Engineer: The surface this nanobody covers is mostly loops, with parts of several strands and the end of a helix, and it mixes hydrophobic side chains with charged ones. The target is N-(5'-phosphoribosyl)anthranilate isomerase from the PVC group. Numbering is sequential along each chain, with no antibody scheme.

The target sequence is: MKPFVKICGLCSAEDVAAVAARQPDAIGFVFWPKSKRNVAAAEVADWTRALPSSIAKVGVFVDDSAEEIARTAATAGLDVIQLHGFSNDWKNCETFFQSLEKGAENFPIIGKRSWKVWQVVHLTKDETAVGPCDRVDAFLLDSYSAESPGGTGRVCDWVAAREFVERSKKPVLLAGGLTPENVGEALRQVHPWGVDVSSGVEIAPGKKDIRKVTSFIEQCRSL

The starting nanobody is: QVQLQESGGGLVQAGGSLRLSCAASGRITNIFSMGWYRQAPGKERELVATIKPFPGEDYADSVRGRFTIARDNAKNTVYLQMNSLNPEDTAVYYCNAKVYDREELELVDYWGQGTQVTVSS

Predicted starting complex, target first:
């Protein structure tokens, strides 16, 4: 089984073109003004127009309304809406999807009728269940960072991630702290459907290192 | 597309055992899970067991402890060992594969033709 590979946090046409040439399964863009990787929908539209349909275009949202998300997703030419944790209205899954559907009527996608939605799940000691919304198309786990002070923190996070993956009826991407050096072990321990990397393949915040991107993808596909 | 071929059904007395097989062929590189469903006359198709390419087996409560699902990854074949069969297990058993469609970004179900299992008292 070949894992689904997402490279996230693209901030320039140059990096988008370079990363796309390595043929990841998805490229991600962050639409959150507080992020060092924040981008504008109109800029992303220029970049996504040039991308093949074989690369999924993912938008990352934190606290936007469903209408704002629909507007951005339509403008930027996104295939997927990735929603972060509890800062959104995820407490009421049905209300969010009703609002997103209504927003989509105002900003229709040419050639598509709806976006896929991925829900970010943050692993904690208290979180033992599949994510709260059964209407999403996939989950993305934000595992504990390798830079945590506890020596067992990474192993504990990956154990919880594996349990989540084993119980999930939906595809699960593993994120958080992944690098070319650790993604092979993460795949062996967690068995995720896919992986997501941002800073672990960068020279600096918002600037990709194509050598690290290439190595990351190779580690995922060499098993 | 994915093709699923079941085998191993038949007639068996209560308390007996059967082993079902399902071989997947075609575009099988993106199989998320495989499993077995069953449908008795006049009832809806229901889940029996599922398995992922790694540990991640799930069973319906009615078969837990009696049925075992296993996978041969080299052959893309899934087996259902059915022990301690009773007449309520009588149904057509369908192989299922959930395959990720990269173009539509979703799981797509594929089904076998079904194999009859009949448990006599």
């Amino acid at each position: 089984m070949k894992p689904f590979v997402k490279i996230c946090g693209l901030c320039s046409a140059e990096d988008v073109a370079a990363v796309a040439a390595r043929q990841p399964d998805a490229i991600g863009f962050v639409f959150w003004p507080k992020s060092k990787r924040n981008v504008a929908a109109a800029e992303v539209a220029d970049w996504t127009r040039a991308l093949p349909s074989s690369i999924a275009k993912v938008g990352v949202f934190v606290d936007d309304s469903a209408e704002e998300i629909a507007r951005t997703a339509a403008t930027a030419g996104l295939d997927v809406i990735q929603l972060h944790g509890f800062s959104n209205d995820w407490k009421n899954c049905e209300t969010f999807f009703q609002s997103l559907e209504k927003g989509a009527e105002n900003f229709p996608i040419i050639g598509k009728r709806s976006w896929k939605v991925w829900q970010v799940v943050h692993l904690t000691k208290d979180e033992t269940a599949v994510g709260p919304c059964d209407r999403v198309d996939a989950f993305l786990l934000d595992s504990y960072s390798a830079e945590s002070p506890g020596g067992t923190g990474r192993v504990c996070d990956w154990v919880a991630a594996r349990e989540f993956v084993e119980r999930s009826k939906k595809p699960v991407l593993l994120a958080g702290g992944l690098t070319p050096e650790n993604v092979g072990e993460a795949l062996r321990q967690v068995h995720p459907w896919g992986v997501d990397v941002s800073s672990g393949v960068e020279i600096a915040p918002g600037k990709k290192d194509i050598r690290k991107v290439t190595s990351f993808i190779e580690q995922c596909r060499s098993l | 597309q994915v093709q699923l071929q079941e085998s191993g059904g038949g007639l068996v007395q209560a308390g007996g055992s059967l082993r079902l097989s399902c071989a997947a062929s075609g575009r099988i590189t993106n199989i998320f899970s495989m499993g077995w469903y069953r449908q008795a006359p006049g009832k809806e198709r229901e889940l029996v067991a599922t398995i992922k390419p790694f540990p991640g087996e799930d069973y319906a409560d009615s078969v837990r402890g009696r049925f075992t699902i296993a996978r041969d990854n080299a052959k893309n074949t899934v087996y259902l060992q059915m022990n301690s069969l009773n007449p309520e297990d009588t149904a057509v058993y369908y192989c299922n594969a959930k395959v990720y469609d990269r173009e539509e970004l979703e799981l797509v179900d594929y089904w076998g033709q079904g194999t009859q299992v009949t448990v006599s008292s």

How do they meet?

Analyst: All structures here are computer models, and every effect on binding is a prediction from scoring them, with nothing measured. In the binder's CDR1, F32 rests against target K169, K170, P171 and W193. In CDR2, K52 hydrogen-bonds to the target backbone at V165, E166 and S168, while F54 lies against target V165 and H191.

In CDR3, Y100 covers target F4, P171 and W193, L105 meets target A56 and K116, and L107 leans on P171. Binder R102 and E106 form salt bridges with target D25 and K116, respectively.

Engineer: What does the binder swap F32->Y do?

Analyst: It scores far below the starting design. The models give no dependable placement for this candidate, so its contacts are unknown. Tyrosine adds only a hydroxyl, which suggests that the site by target P171 and W193 lacks room or a partner for that polar group.

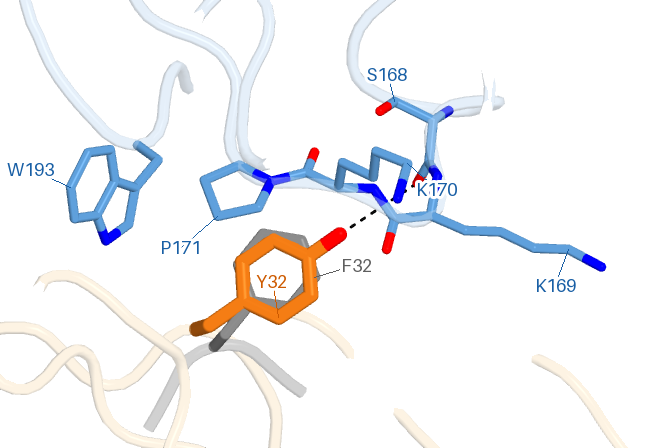
F32->Y near target K169, K170, P171 and W193, with the old side chain gray, the new one orange and target residues blue. Throughout, dashed lines are the polar contacts of just the one model drawn; the text follows the consensus of the predictions, so the two can differ.

Engineer: How about F54->Y + Y100->H?

Analyst: That pair also scores far below the start, and its position on the target is uncertain. It adds a hydroxyl to the ring near target H191 and puts a smaller, more polar ring where Y100 covers hydrophobic surface. Either swap could be responsible.

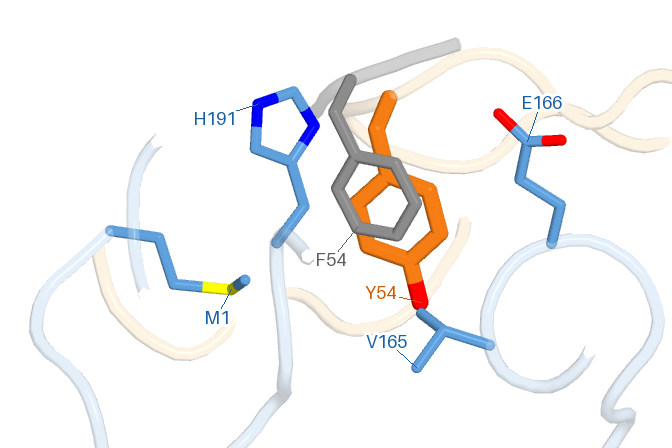
F54->Y with target V165, E166 and H191.

Engineer: And K52->H + P53->F, in CDR2?

Analyst: The score falls far below the start, with no settled binding arrangement. Histidine is shorter than lysine and usually neutral, so it may miss the target backbone. Binder P53 has no consistent target contact, but replacing it could reshape the loop.

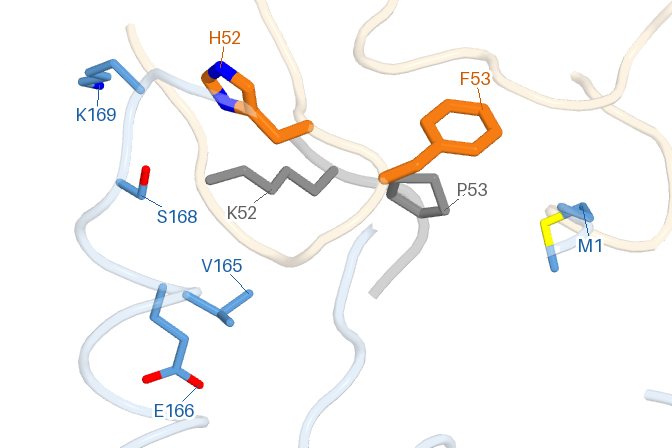
K52->H + P53->F beside target V165, E166, S168 and K169.

Engineer: What happens with K52->L alone?

Analyst: This candidate scores far below the start too, and cannot be placed reliably. Lysine's charged amino group suits the exposed backbone carbonyls at the end of the target helix. Leucine's side chain cannot donate hydrogen bonds, which plausibly explains the loss.

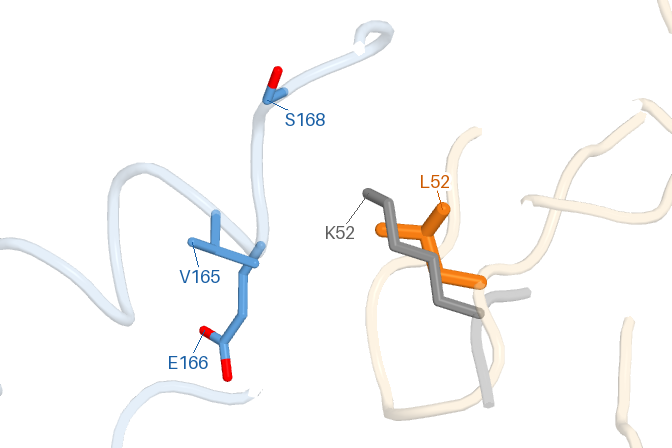
K52->L with target V165, E166 and S168.

Engineer: Where does N30->D + E106->T land?

Analyst: It scores above the start and becomes the current lead. In CDR1, D30 grazes target W193, whereas N30 has no regular partner. In CDR3, T106 gives up the salt bridge and only brushes target K116, while binder L105 trades K116 for target F4. That salt bridge appears dispensable, but this pair cannot show which swap helps.

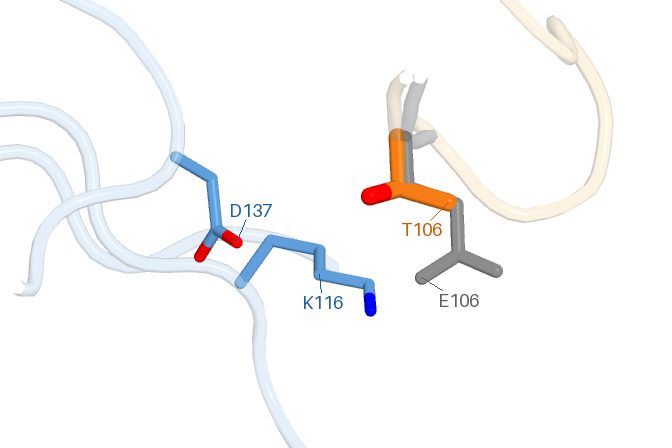
E106->T beside target K116 and D137.

Engineer: What does P55->G do on that background?

Analyst: It scores above the current lead and is carried forward. This CDR2 proline skims target R162 and E166, while glycine makes no lasting contact. Elsewhere, binder L105 regains target K116. A more flexible backbone may let the loop settle better, though the local contacts don't explain the gain.

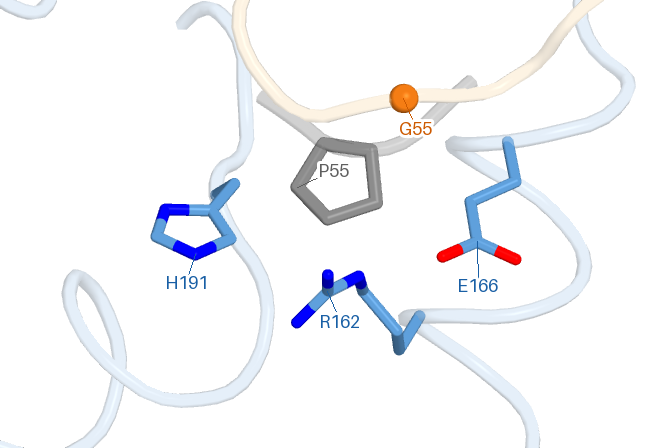
P55->G near target R162, E166 and H191.

Engineer: How does K52->I + F54->Y compare?

Analyst: Its score is below the current lead's. I52 lies against target E166 but loses lysine's hydrogen bonds to the E166 and S168 backbone. Y54 still meets target H191, and binder L105 loses target K116. The missing hydrogen bonds are a likely cost, consistent with K52->L, although the tyrosine may contribute.

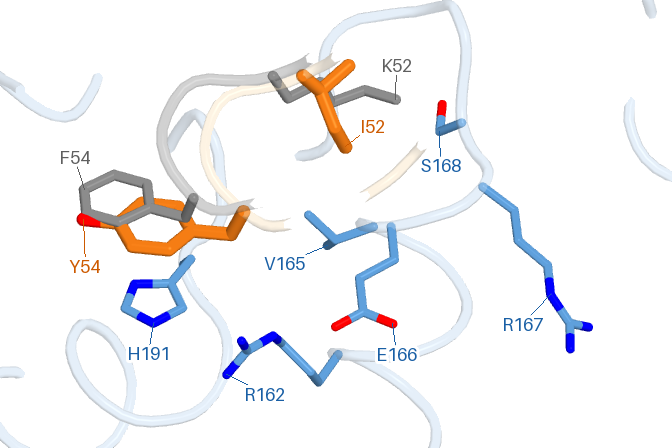
K52->I + F54->Y with target V165, E166, S168 and H191.

Engineer: And T29->S + F54->S?

Analyst: That candidate scores below the current lead. In CDR1, S29 keeps a faint contact with target M1 but loses the one with K2. Binder S54 still reaches target H191, though serine offers much less surface than an aromatic ring. Poorer packing is plausible, but neither swap is isolated.

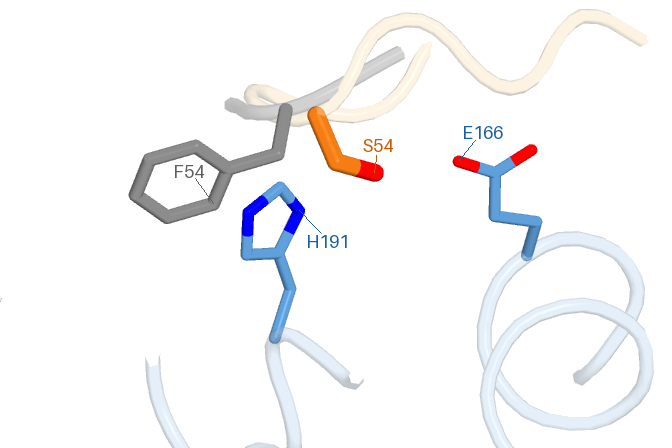
F54->S beside target E166 and H191.

Engineer: What about R102->M, in CDR3?

Analyst: It scores far below the current lead. Arginine pairs with target D25 and hydrogen-bonds to the backbone of target K2. Methionine rests against target F4 and D25 but supplies neither interaction, and binder L105 also loses target K116. Filling the space seems a poor substitute for a positive charge beside that carboxylate.

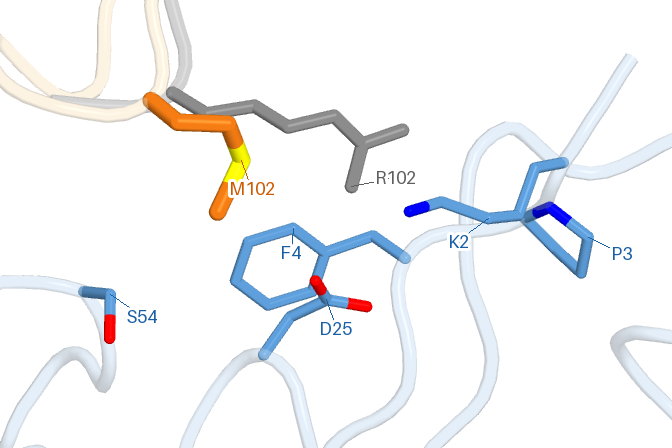
R102->M with target K2, F4 and D25.

Engineer: How does F54->L + Y100->L fare?

Analyst: The pair scores far below the current lead and yields no trustworthy pose. Leucine is hydrophobic but lacks the flat faces that F54 presents to target H191 and Y100 to target F4, P171 and W193. Ring shape may therefore matter at one or both positions.

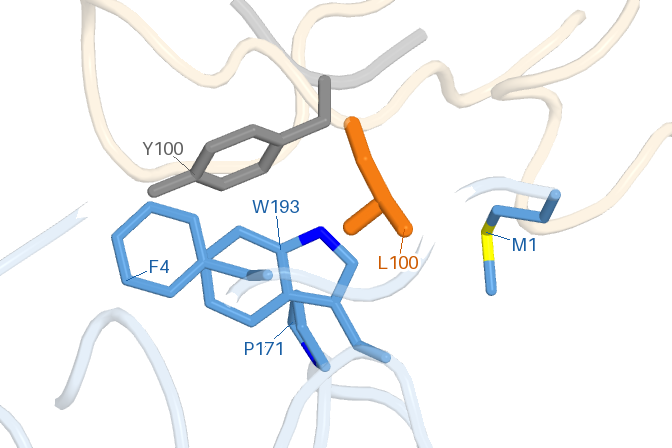
Y100->L near target F4, P171 and W193.

Engineer: What comes of F54->M + R102->F?

Analyst: Again the score is far below the current lead's, and the binding geometry is unresolved. Phenylalanine cannot reproduce arginine's salt bridge to target D25, which fits the R102->M result. The ring facing target H191 disappears too, so the cost may be shared.

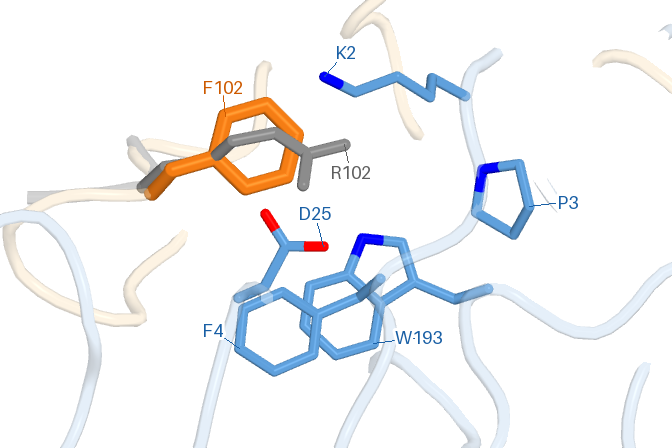
R102->F laid onto the earlier design's pose, with target K2, F4, D25 and W193.

Engineer: And R102->L + L105->M?

Analyst: This one scores far below the current lead, with no placement firm enough to read contacts from. Leucine removes the charge facing target D25, a likely penalty. Methionine changes the side chain against target F4, A56 and K116, but its own effect remains unknown.

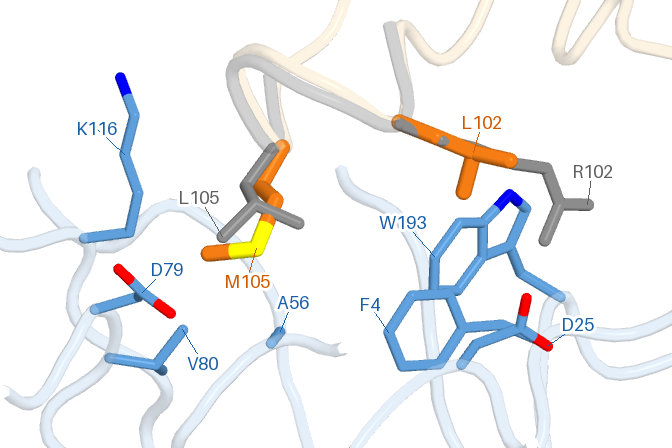
R102->L + L105->M with target F4, D25, A56 and K116.

Engineer: Where does I31->L + G56->Y come out?

Analyst: It scores above the current lead and takes its place. Position 31 in CDR1 only brushes target M1, before and after. In CDR2, Y56 lies against target E166, which glycine hardly reaches, and binder K52 regains its hydrogen bond to the target V165 backbone. The ring may steady the loop against the helix end, though L31 could share the credit.

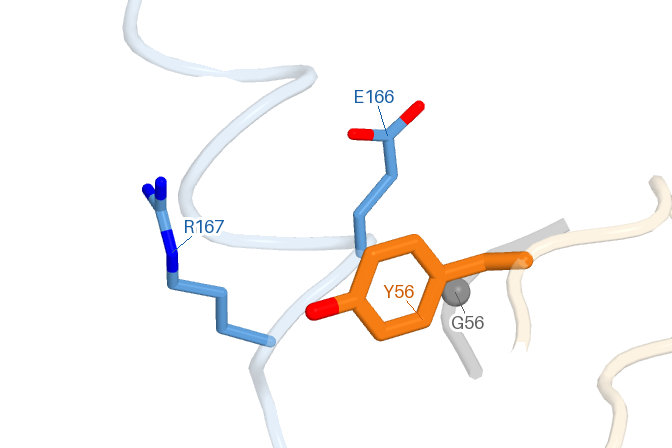
G56->Y beside target E166 and R167.

Engineer: What does D30->N, restoring the starting residue, do?

Analyst: The reversal scores below the current lead, so D30 stays. Aspartate here lightly touches target M1 and K2, while asparagine has no persistent contact. The two are similar in size, so this single swap suggests a benefit from negative charge near the target's positive amino terminus and K2.

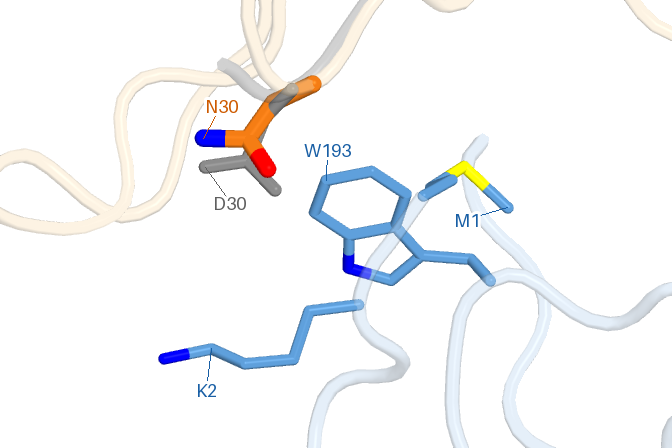
D30->N with target M1, K2 and W193.

Engineer: How about D30->R + K98->R?

Analyst: Together they score far below the current lead. R30 reaches target F4 and forms a salt bridge with D25. R98 in CDR3 hydrogen-bonds to the target K169 backbone, where lysine has no stable contact. Meanwhile, binder R102 shifts its backbone hydrogen bond from target K2 to target S54, and binder L105 loses F4. The new contacts may come at the expense of better ones, besides costing the acidic D30.

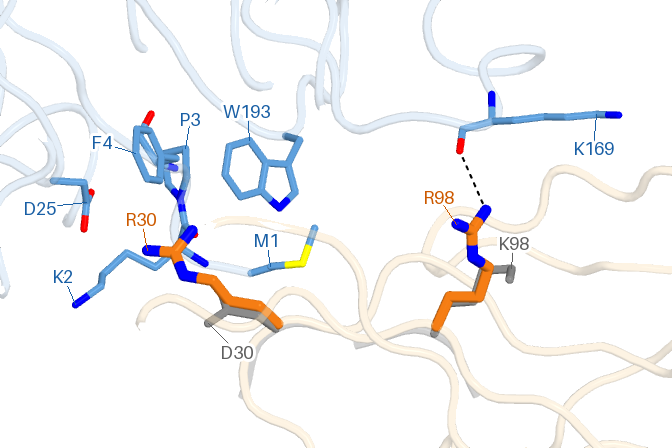
D30->R + K98->R among target K2, F4, D25 and K169.

Engineer: And K98->E?

Analyst: It scores about level with the current lead, which keeps K98. Neither side chain engages the target consistently, which probably explains why reversing the charge matters so little.

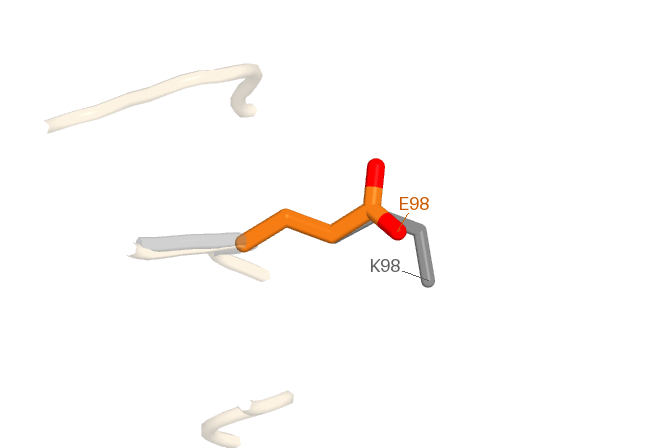
K98->E, with no target residue close enough to be drawn.

Engineer: What is the result for E103->Q + L107->F?

Analyst: The candidate scores below the current lead. In CDR3, E103 has a backbone hydrogen bond with target R113 that disappears with Q103. F107 keeps leucine's contact with target P171 and adds K170. The lost bond or charge may outweigh that extra packing, or the larger ring may fit less comfortably.

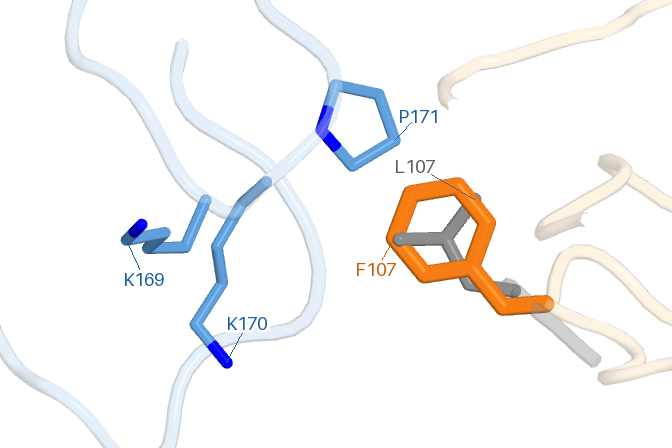
L107->F beside target K169, K170 and P171.

Engineer: Which design is best overall?

Analyst: The one carrying N30->D + I31->L + P55->G + G56->Y + E106->T. It scores far above the start, and its interface is predicted with confidence.

Its sequence is: QVQLQESGGGLVQAGGSLRLSCAASGRITDLFSMGWYRQAPGKERELVATIKPFGYEDYADSVRGRFTIARDNAKNTVYLQMNSLNPEDTAVYYCNAKVYDREELTLVDYWGQGTQVTVSS

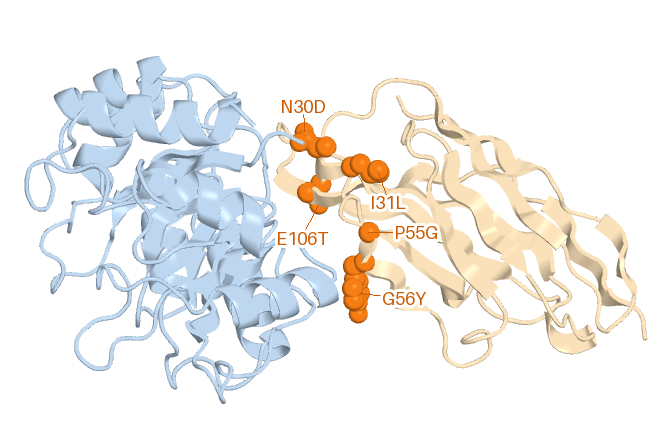
The whole final complex, with the target pale blue, the binder pale orange and side chains that differ from the start as orange spheres.

Engineer: So what does this target want from a binder?

Analyst: The predictions favor a hydrophobic center flanked by positively charged anchors. Binder F32, Y100 and L107 gather around target P171, with Y100 also against W193, and binder L105 covers target F4 and A56. On one side, binder K52 donates hydrogen bonds to the target backbone at V165, E166 and S168. On the other, binder R102 engages target D25 and the K2 backbone. Single swaps support keeping F32, K52 and R102, along with an acidic D30 and a glycine at 55.

The predictions also lean toward binder F54 against target H191, Y56 against target E166 and E103 near target R113. That evidence comes from paired swaps, as it does for binder Y100, L105 and L107, so it is less certain. Binder position 98 tolerates either charge, and 106 can do without its salt bridge.

They disfavor hydrophobic replacements for either anchor, a hydroxyl on F32, and candidates that shrink the aromatic side chains at 54 or 100. Extra contacts alone are no reason to keep a swap, especially when established ones are lost with it.